Engineer: The target is a cytoplasmic protein from the Bacillus cereus group: MTETIKWIPIEITYKGEQEVEEFKKTIELFNAKKKERASLVEKFKGIQMFMVKKMFDYNGLRDAKSNMALDVYINDYTKNCDVKDIWIMQESMKDLMNTKIDMKRLETEIDALQDKIIKHGWMRYL

The starting design is a 72-residue minibinder: MREELRGIIREIKRLRDELKRTPRGDRERRRRLKEQIDRLALRIKFLVAFIGGDEYDDIIRELDRILREVNQ

Backbone model:
């Protein structure tokens, strides 16, 4: 819906209409996938903050001087929290891991599209 | 960190083996064992999520295999 490229030099036309259309679709898809990945990054951060907040609310916040390793807080929480929190955290963890998988898939797809743009010499139009 | 995760996997395997030896009629003991496994599994996933990227994917795959076995 948002126009992602406002200019394409006319030199592209010498390669024919089919190549211009392929370039346009490639740039459009590249920009759409970058936007989608950015949205997933924000979702990932939100889930992560929720889980950290739940864990620290359980333990009571310790100031920086306690210097306890993060794994100690994680161990205490997972060992001792209420069983309802286990179910909530299992669902949140599932969402977090699925979001990360989608982010990695998109990163690979974005890299492939960028490589295609570079191979065709279109990089200066980004 | 990898050794810590492997230590937790070993404990989950011990609990799985104990669960296999627990009669199906002993519902409360089986419930406690499954809960202990779930808590340790969550610990692994927390550790990977907050410190790891994909370098611990092999551990996550092994964990998921064990959890599927436990839930059969």
């Amino acid at each position: 819906m948002t126009e992602t490229i406002k200019w394409i030099p006319i030199e592209i036309t010498y390669k024919g209409e089919q190549e211009v259309e392929e370039f346009k679709k490639t740039i459009e898809l590249f920009n759409a996938k970058k936007k989608e990945r950015a949205s997933l990054v924000e979702k990932f951060k939100g889930i992560q903050m929720f889980m950290v907040k739940k864990m620290f609310d359980y333990n009571g916040l310790r100031d920086a001087k306690s210097n306890m390793a993060l794994d100690v807080y994680i161990n205490d929480y997972t060992k001792n929290c209420d069983v309802k929190d286990i179910w909530i955290m299992q669902e949140s963890m599932k969402d977090l891991m699925n979001t990360k998988i989608d982010m990695k898939r998109l990163e690979t797809e974005i890299d492939a599209l960028q490589d295609k743009i570079i191979k065709h010499g279109w990089m200066r139009y980004l | 960190m990898r050794e810590e995760l492997r230590g937790i996997i070993r404990e989950i395997k011990r609990l799985r083996d104990e669960l296999k030896r627990t009669p199906r009629g002993d519902r409360e003991r089986r419930r406690r064992l499954k809960e202990q496994i779930d808590r340790l599994a969550l610990r692994i996933k927390f550790l990977v999520a907050f410190i790891g990227g994909d370098e611990y994917d092999d551990i996550i795959r092994e964990l998921d295999r064990i959890l599927r076995e436990v839930n059969q």

How does it sit?

Analyst: All structures and binding outcomes here are computed, with nothing measured experimentally. The binder's second helix lays L42, F46 and F50 against a largely hydrophobic, helical target surface, while its R39 hydrogen-bonds to the backbone of target T78, K79 and C81. Further along, loop residue D54 pairs with target K104, and I60 in the third helix meets target M97.

Engineer: What is expected of K45Q+F46Y relative to the start?

Analyst: Binding is expected to improve. Y46 keeps most of phenylalanine's packing, adds target M55 and hydrogen-bonds to the backbone of target M51. Q45 rests on target M93, as lysine did. The new bond may help, but this pair cannot separate the mutations. The variant becomes the template, the design that further mutations build on.

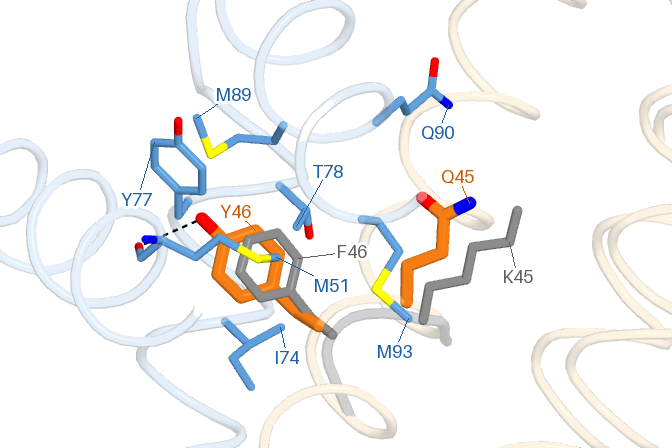
K45Q+F46Y near target M51, Y77 and M93, with old side chains gray, new ones orange and target residues blue. Throughout, dashed lines are the polar contacts of just the one model drawn; a bond that most other predictions lack is treated as absent in the text.

Engineer: Would F50M+D54Q make binding worse or better?

Analyst: Neither, in the prediction, so the template stays. M50 keeps target V52 and L70 but loses I74. Q54 still touches target K104, without the salt bridge.

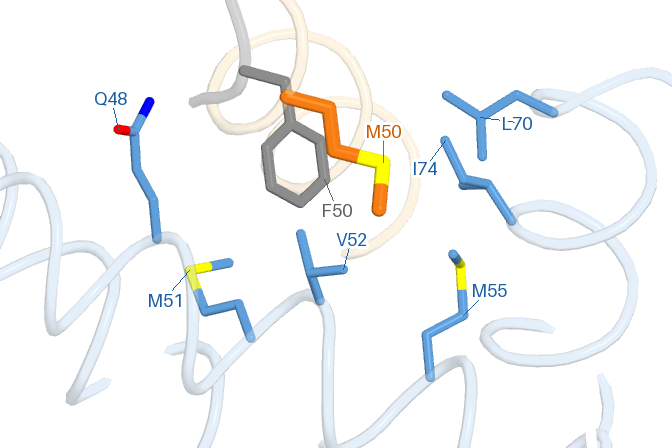
F50M beside target V52, L70 and I74.

Engineer: Does D54W retain less affinity than the template?

Analyst: No, predicted affinity is about the same. Tryptophan trades the salt bridge to target K104 for packing against F44, M93, L96, M97 and K100. Binder F50 and G53 lose contacts, perhaps offsetting that gain. The template keeps D54.

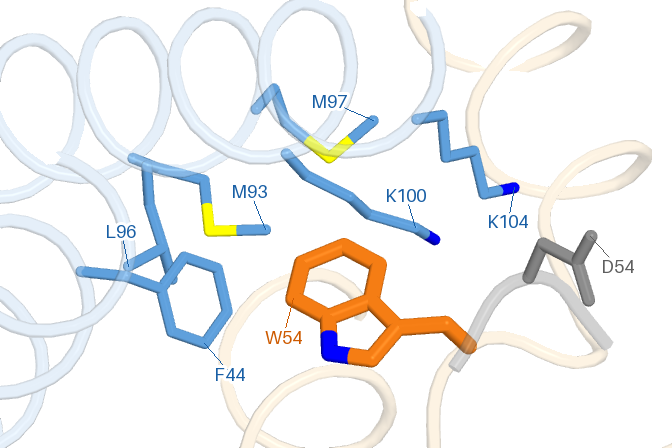
D54W among target F44, M93, L96, M97, K100 and K104.

Engineer: What is the outlook for L47V?

Analyst: Binding is predicted to improve, and V47 joins the template. This smaller second-helix residue only grazes target I74, where leucine packed, and binder R43 loses a salt bridge to target D71. These losses don't explain the gain.

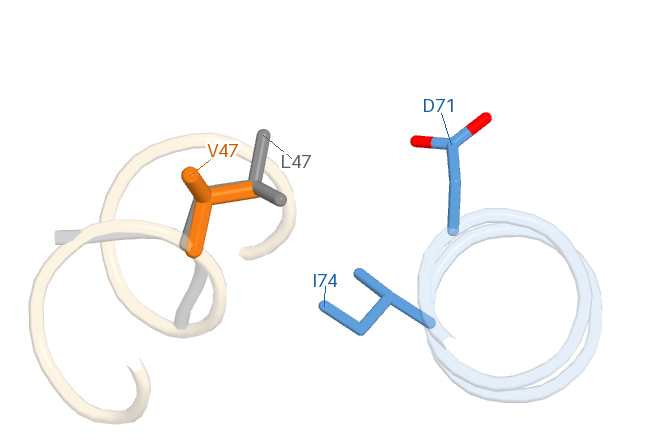
L47V beside target D71 and I74.

Engineer: Would F50D help or hurt?

Analyst: It is predicted to hurt badly. Phenylalanine covers target V52, M55 and L70, whereas aspartate reaches only L70. Placing a charge against this greasy patch probably adds to the cost of the lost packing.

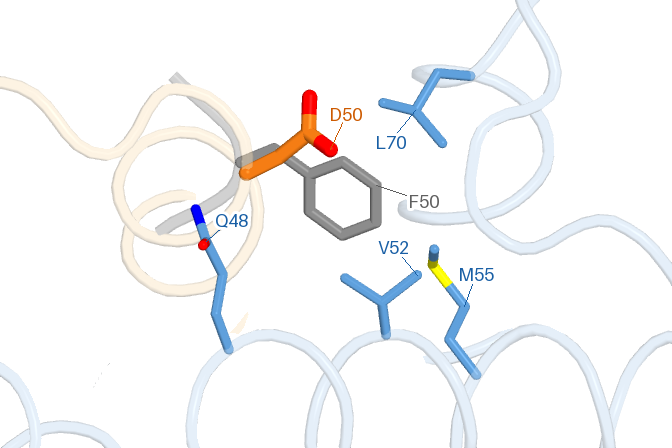
F50D near target V52, M55 and L70.

Engineer: Does going back with Y46F leave less affinity?

Analyst: Yes, less is predicted. The ring still occupies its site, but the hydrogen bond to target M51 and the contact with M55 disappear. Since Q45 stays, this comparison isolates a benefit from tyrosine's hydroxyl.

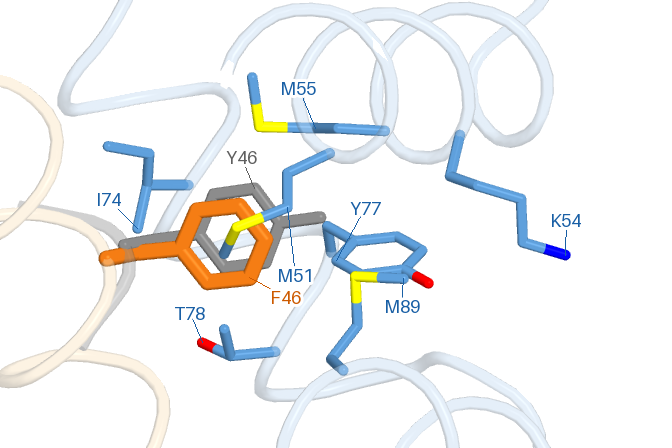
Y46F among target M51, M55, I74 and Y77.

Engineer: How should R39W compare with the template?

Analyst: Predicted binding is severely impaired. No reliable bound arrangement emerges, so the new contacts are unknown. Tryptophan presumably cannot reproduce arginine's hydrogen bonds to the backbone of target T78, K79 and C81.

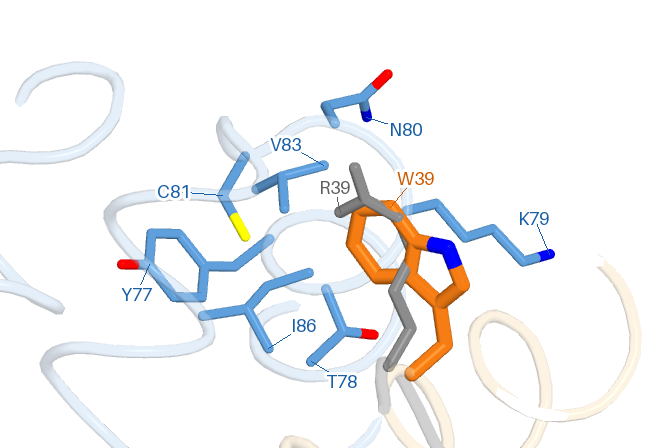
R39W with target T78, K79, C81 and I86.

Engineer: Would I60L bind better or worse?

Analyst: Worse, by prediction. Both isomers touch target M93 and M97, but binder V48 loses its contact with M93. Moving the side chain's branch point may disturb neighboring packing.

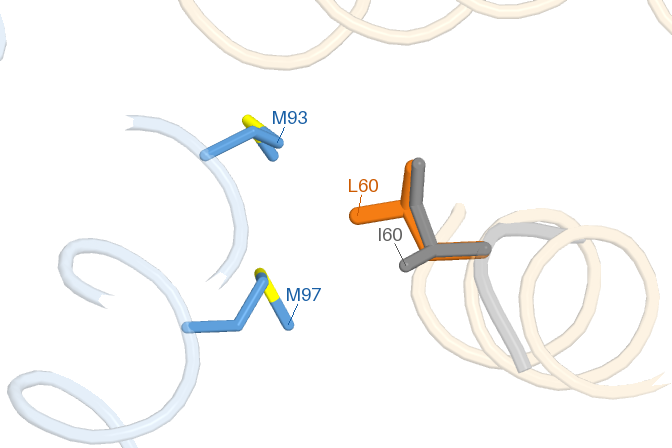
I60L beside target M93 and M97.

Engineer: Does D57N give up affinity?

Analyst: Yes, it is expected to retain less. In the third helix, D57 forms salt bridges with target K100 and K104. Neutral asparagine merely brushes K100, and binder I60 loses its hold on target M93 and M97. With size nearly unchanged, charge seems to matter.

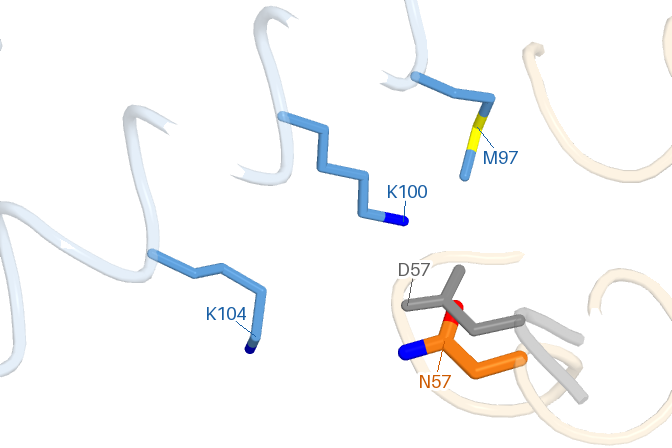
D57N near target M97, K100 and K104.

Engineer: What is the forecast for R39Y?

Analyst: Binding is expected to be much weaker, with no dependable placement on the target. Tyrosine's single hydroxyl on a rigid ring is probably a poor substitute for arginine's flexible reach and multiple hydrogen-bond donors.

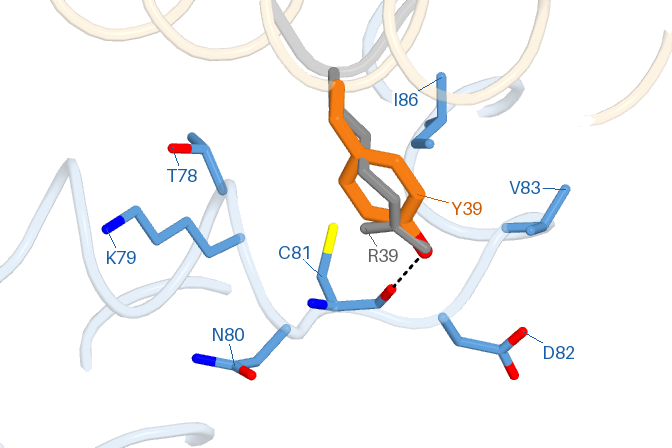
R39Y with target T78, K79, C81 and I86.

Engineer: Would Q45L strengthen or weaken binding?

Analyst: Modelled binding weakens greatly. Leucine still touches target M93, but binder V48 and I60 lose that residue, and binder A49 loses target M51. A branched hydrophobic side chain here may unsettle the packing around it.

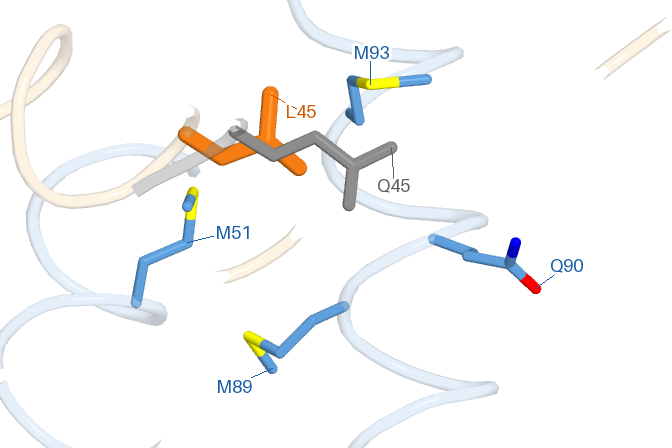
Q45L near target M51, M89 and M93.

Engineer: Does Y46D+G52W hold less affinity than the template?

Analyst: Yes, far less is predicted, and no trustworthy complex emerges. Aspartate removes the ring lying against target M51, M55, I74, Y77 and M89. Tryptophan adds bulk at a loop glycine that only skims target F44 and Q48. Either or both could be responsible.

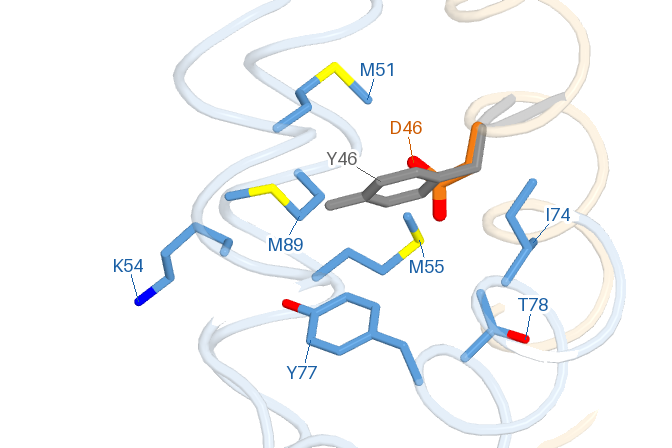
Y46D, laid onto the earlier design's pose, near target M51, M55 and Y77.

Engineer: What should I expect from I51A?

Analyst: Predicted binding is comparable to the template's. Neither side chain makes a lasting target contact from this second-helix position, which may explain the tolerance. The template keeps I51.

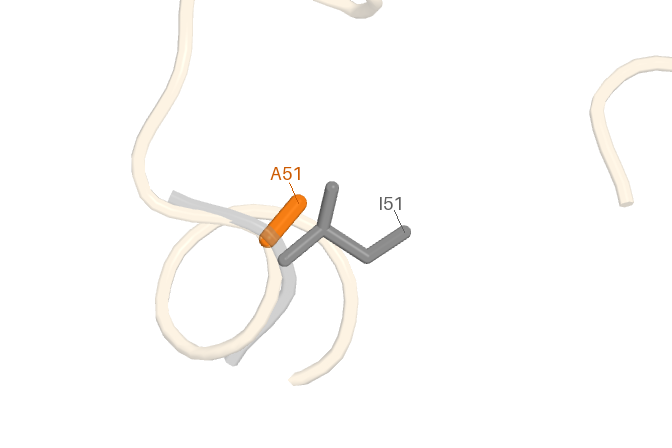
I51A, with no target residue close enough to draw.

Engineer: Would R39K make a better binder or a worse one?

Analyst: A far worse one, according to the prediction. Lysine preserves the charge and the packing against target T78, K79 and I86, but hydrogen-bonds only to K79's backbone. Positive charge alone appears insufficient without arginine's broad guanidinium group.

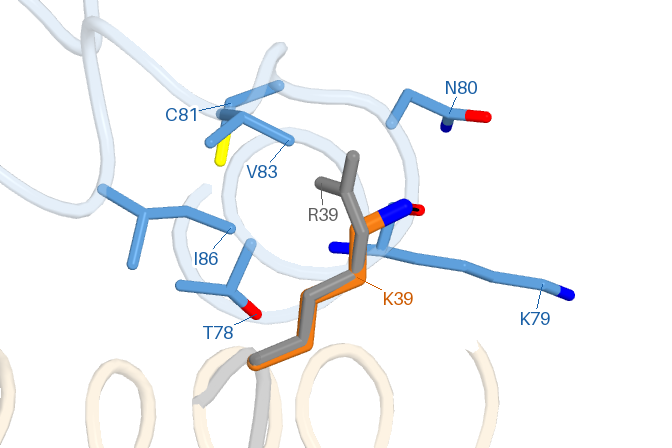
R39K beside target T78, K79, C81 and I86.

Engineer: Does A49L retain less affinity?

Analyst: No, it is predicted to hold more, and L49 enters the template. Alanine touches target M51 and makes a backbone hydrogen bond to target Q48. Leucine loses that bond but packs against both, plausibly filling spare room. Elsewhere, binder D38 gains a backbone hydrogen bond to target Q90 and binder D57 reaches target M97, though binder V48 leaves target M93.

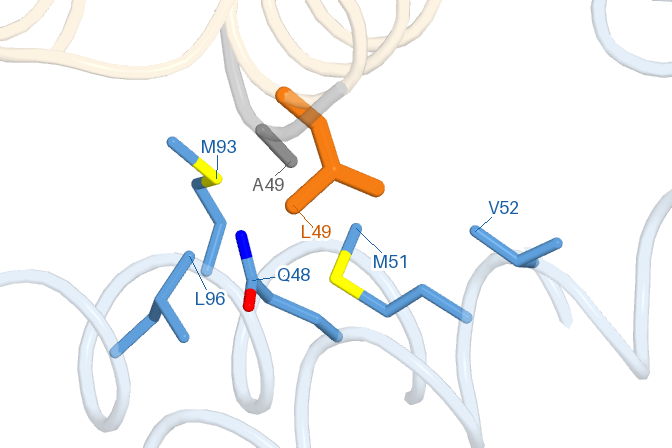
A49L near target Q48, M51 and M93.

Engineer: How is R39Q+Y46L expected to fare against that template?

Analyst: Binding is predicted to be impaired. Of arginine's backbone partners, Q39 keeps only target K79. L46 retains target I74, Y77 and M89 but loses M51, hydrogen bond included, and M55. The pair doesn't reveal each mutation's share.

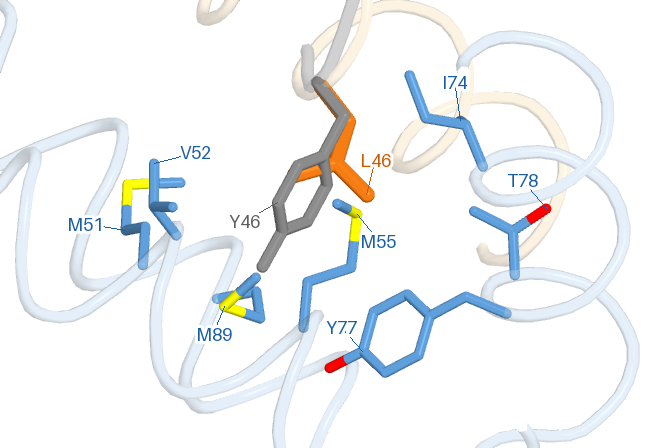
Y46L among target M51, M55, I74, Y77 and M89.

Engineer: Would R39Q alone be worse or better than the template?

Analyst: Far worse in predicted binding. Glutamine bonds to target K79 but loses the bonds to T78 and C81 and the packing against I86, again suggesting that the whole network matters. The contacts don't explain why the drop is milder alongside Y46L.

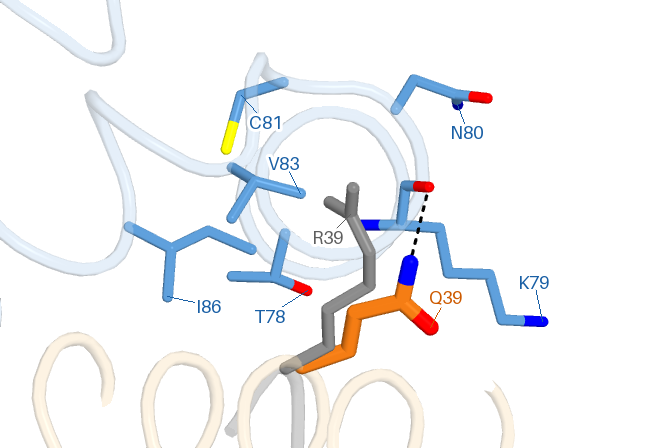
R39Q beside target T78, K79, C81 and I86.

Engineer: Which design comes out best overall?

Analyst: The one carrying K45Q+F46Y+L47V+A49L, with a confidently modelled interface and far better predicted binding than the start: MREELRGIIREIKRLRDELKRTPRGDRERRRRLKEQIDRLALRIQYVVLFIGGDEYDDIIRELDRILREVNQ

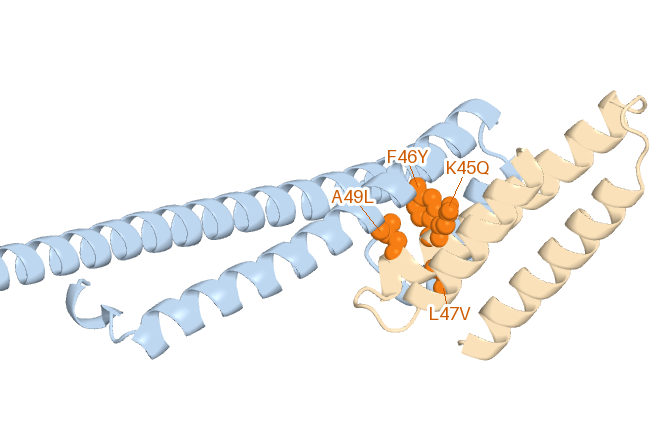
The final complex, with the target pale blue, the binder pale orange and side chains that differ from the start as orange spheres.

Engineer: What does this target want from a binder?

Analyst: The predictions favor hydrophobic packing anchored by hydrogen bonds to the target's backbone. On the binder's second helix, that means arginine at 39 to span target T78, K79 and C81, and tyrosine at 46 to pack while bonding to target M51. They also favor leucine at 49, a large hydrophobic residue at 50 and the smaller valine at 47. Glutamine is preferred to leucine at 45. On the third helix, they favor aspartate at 57 near the target's lysines and isoleucine at 60 against its methionines.

Binder positions 51 and 54 tolerate the changes tried. The things to avoid are replacing R39, even with lysine, removing Y46's hydroxyl, putting aspartate at 50, neutralizing D57, and using leucine at 45 or 60.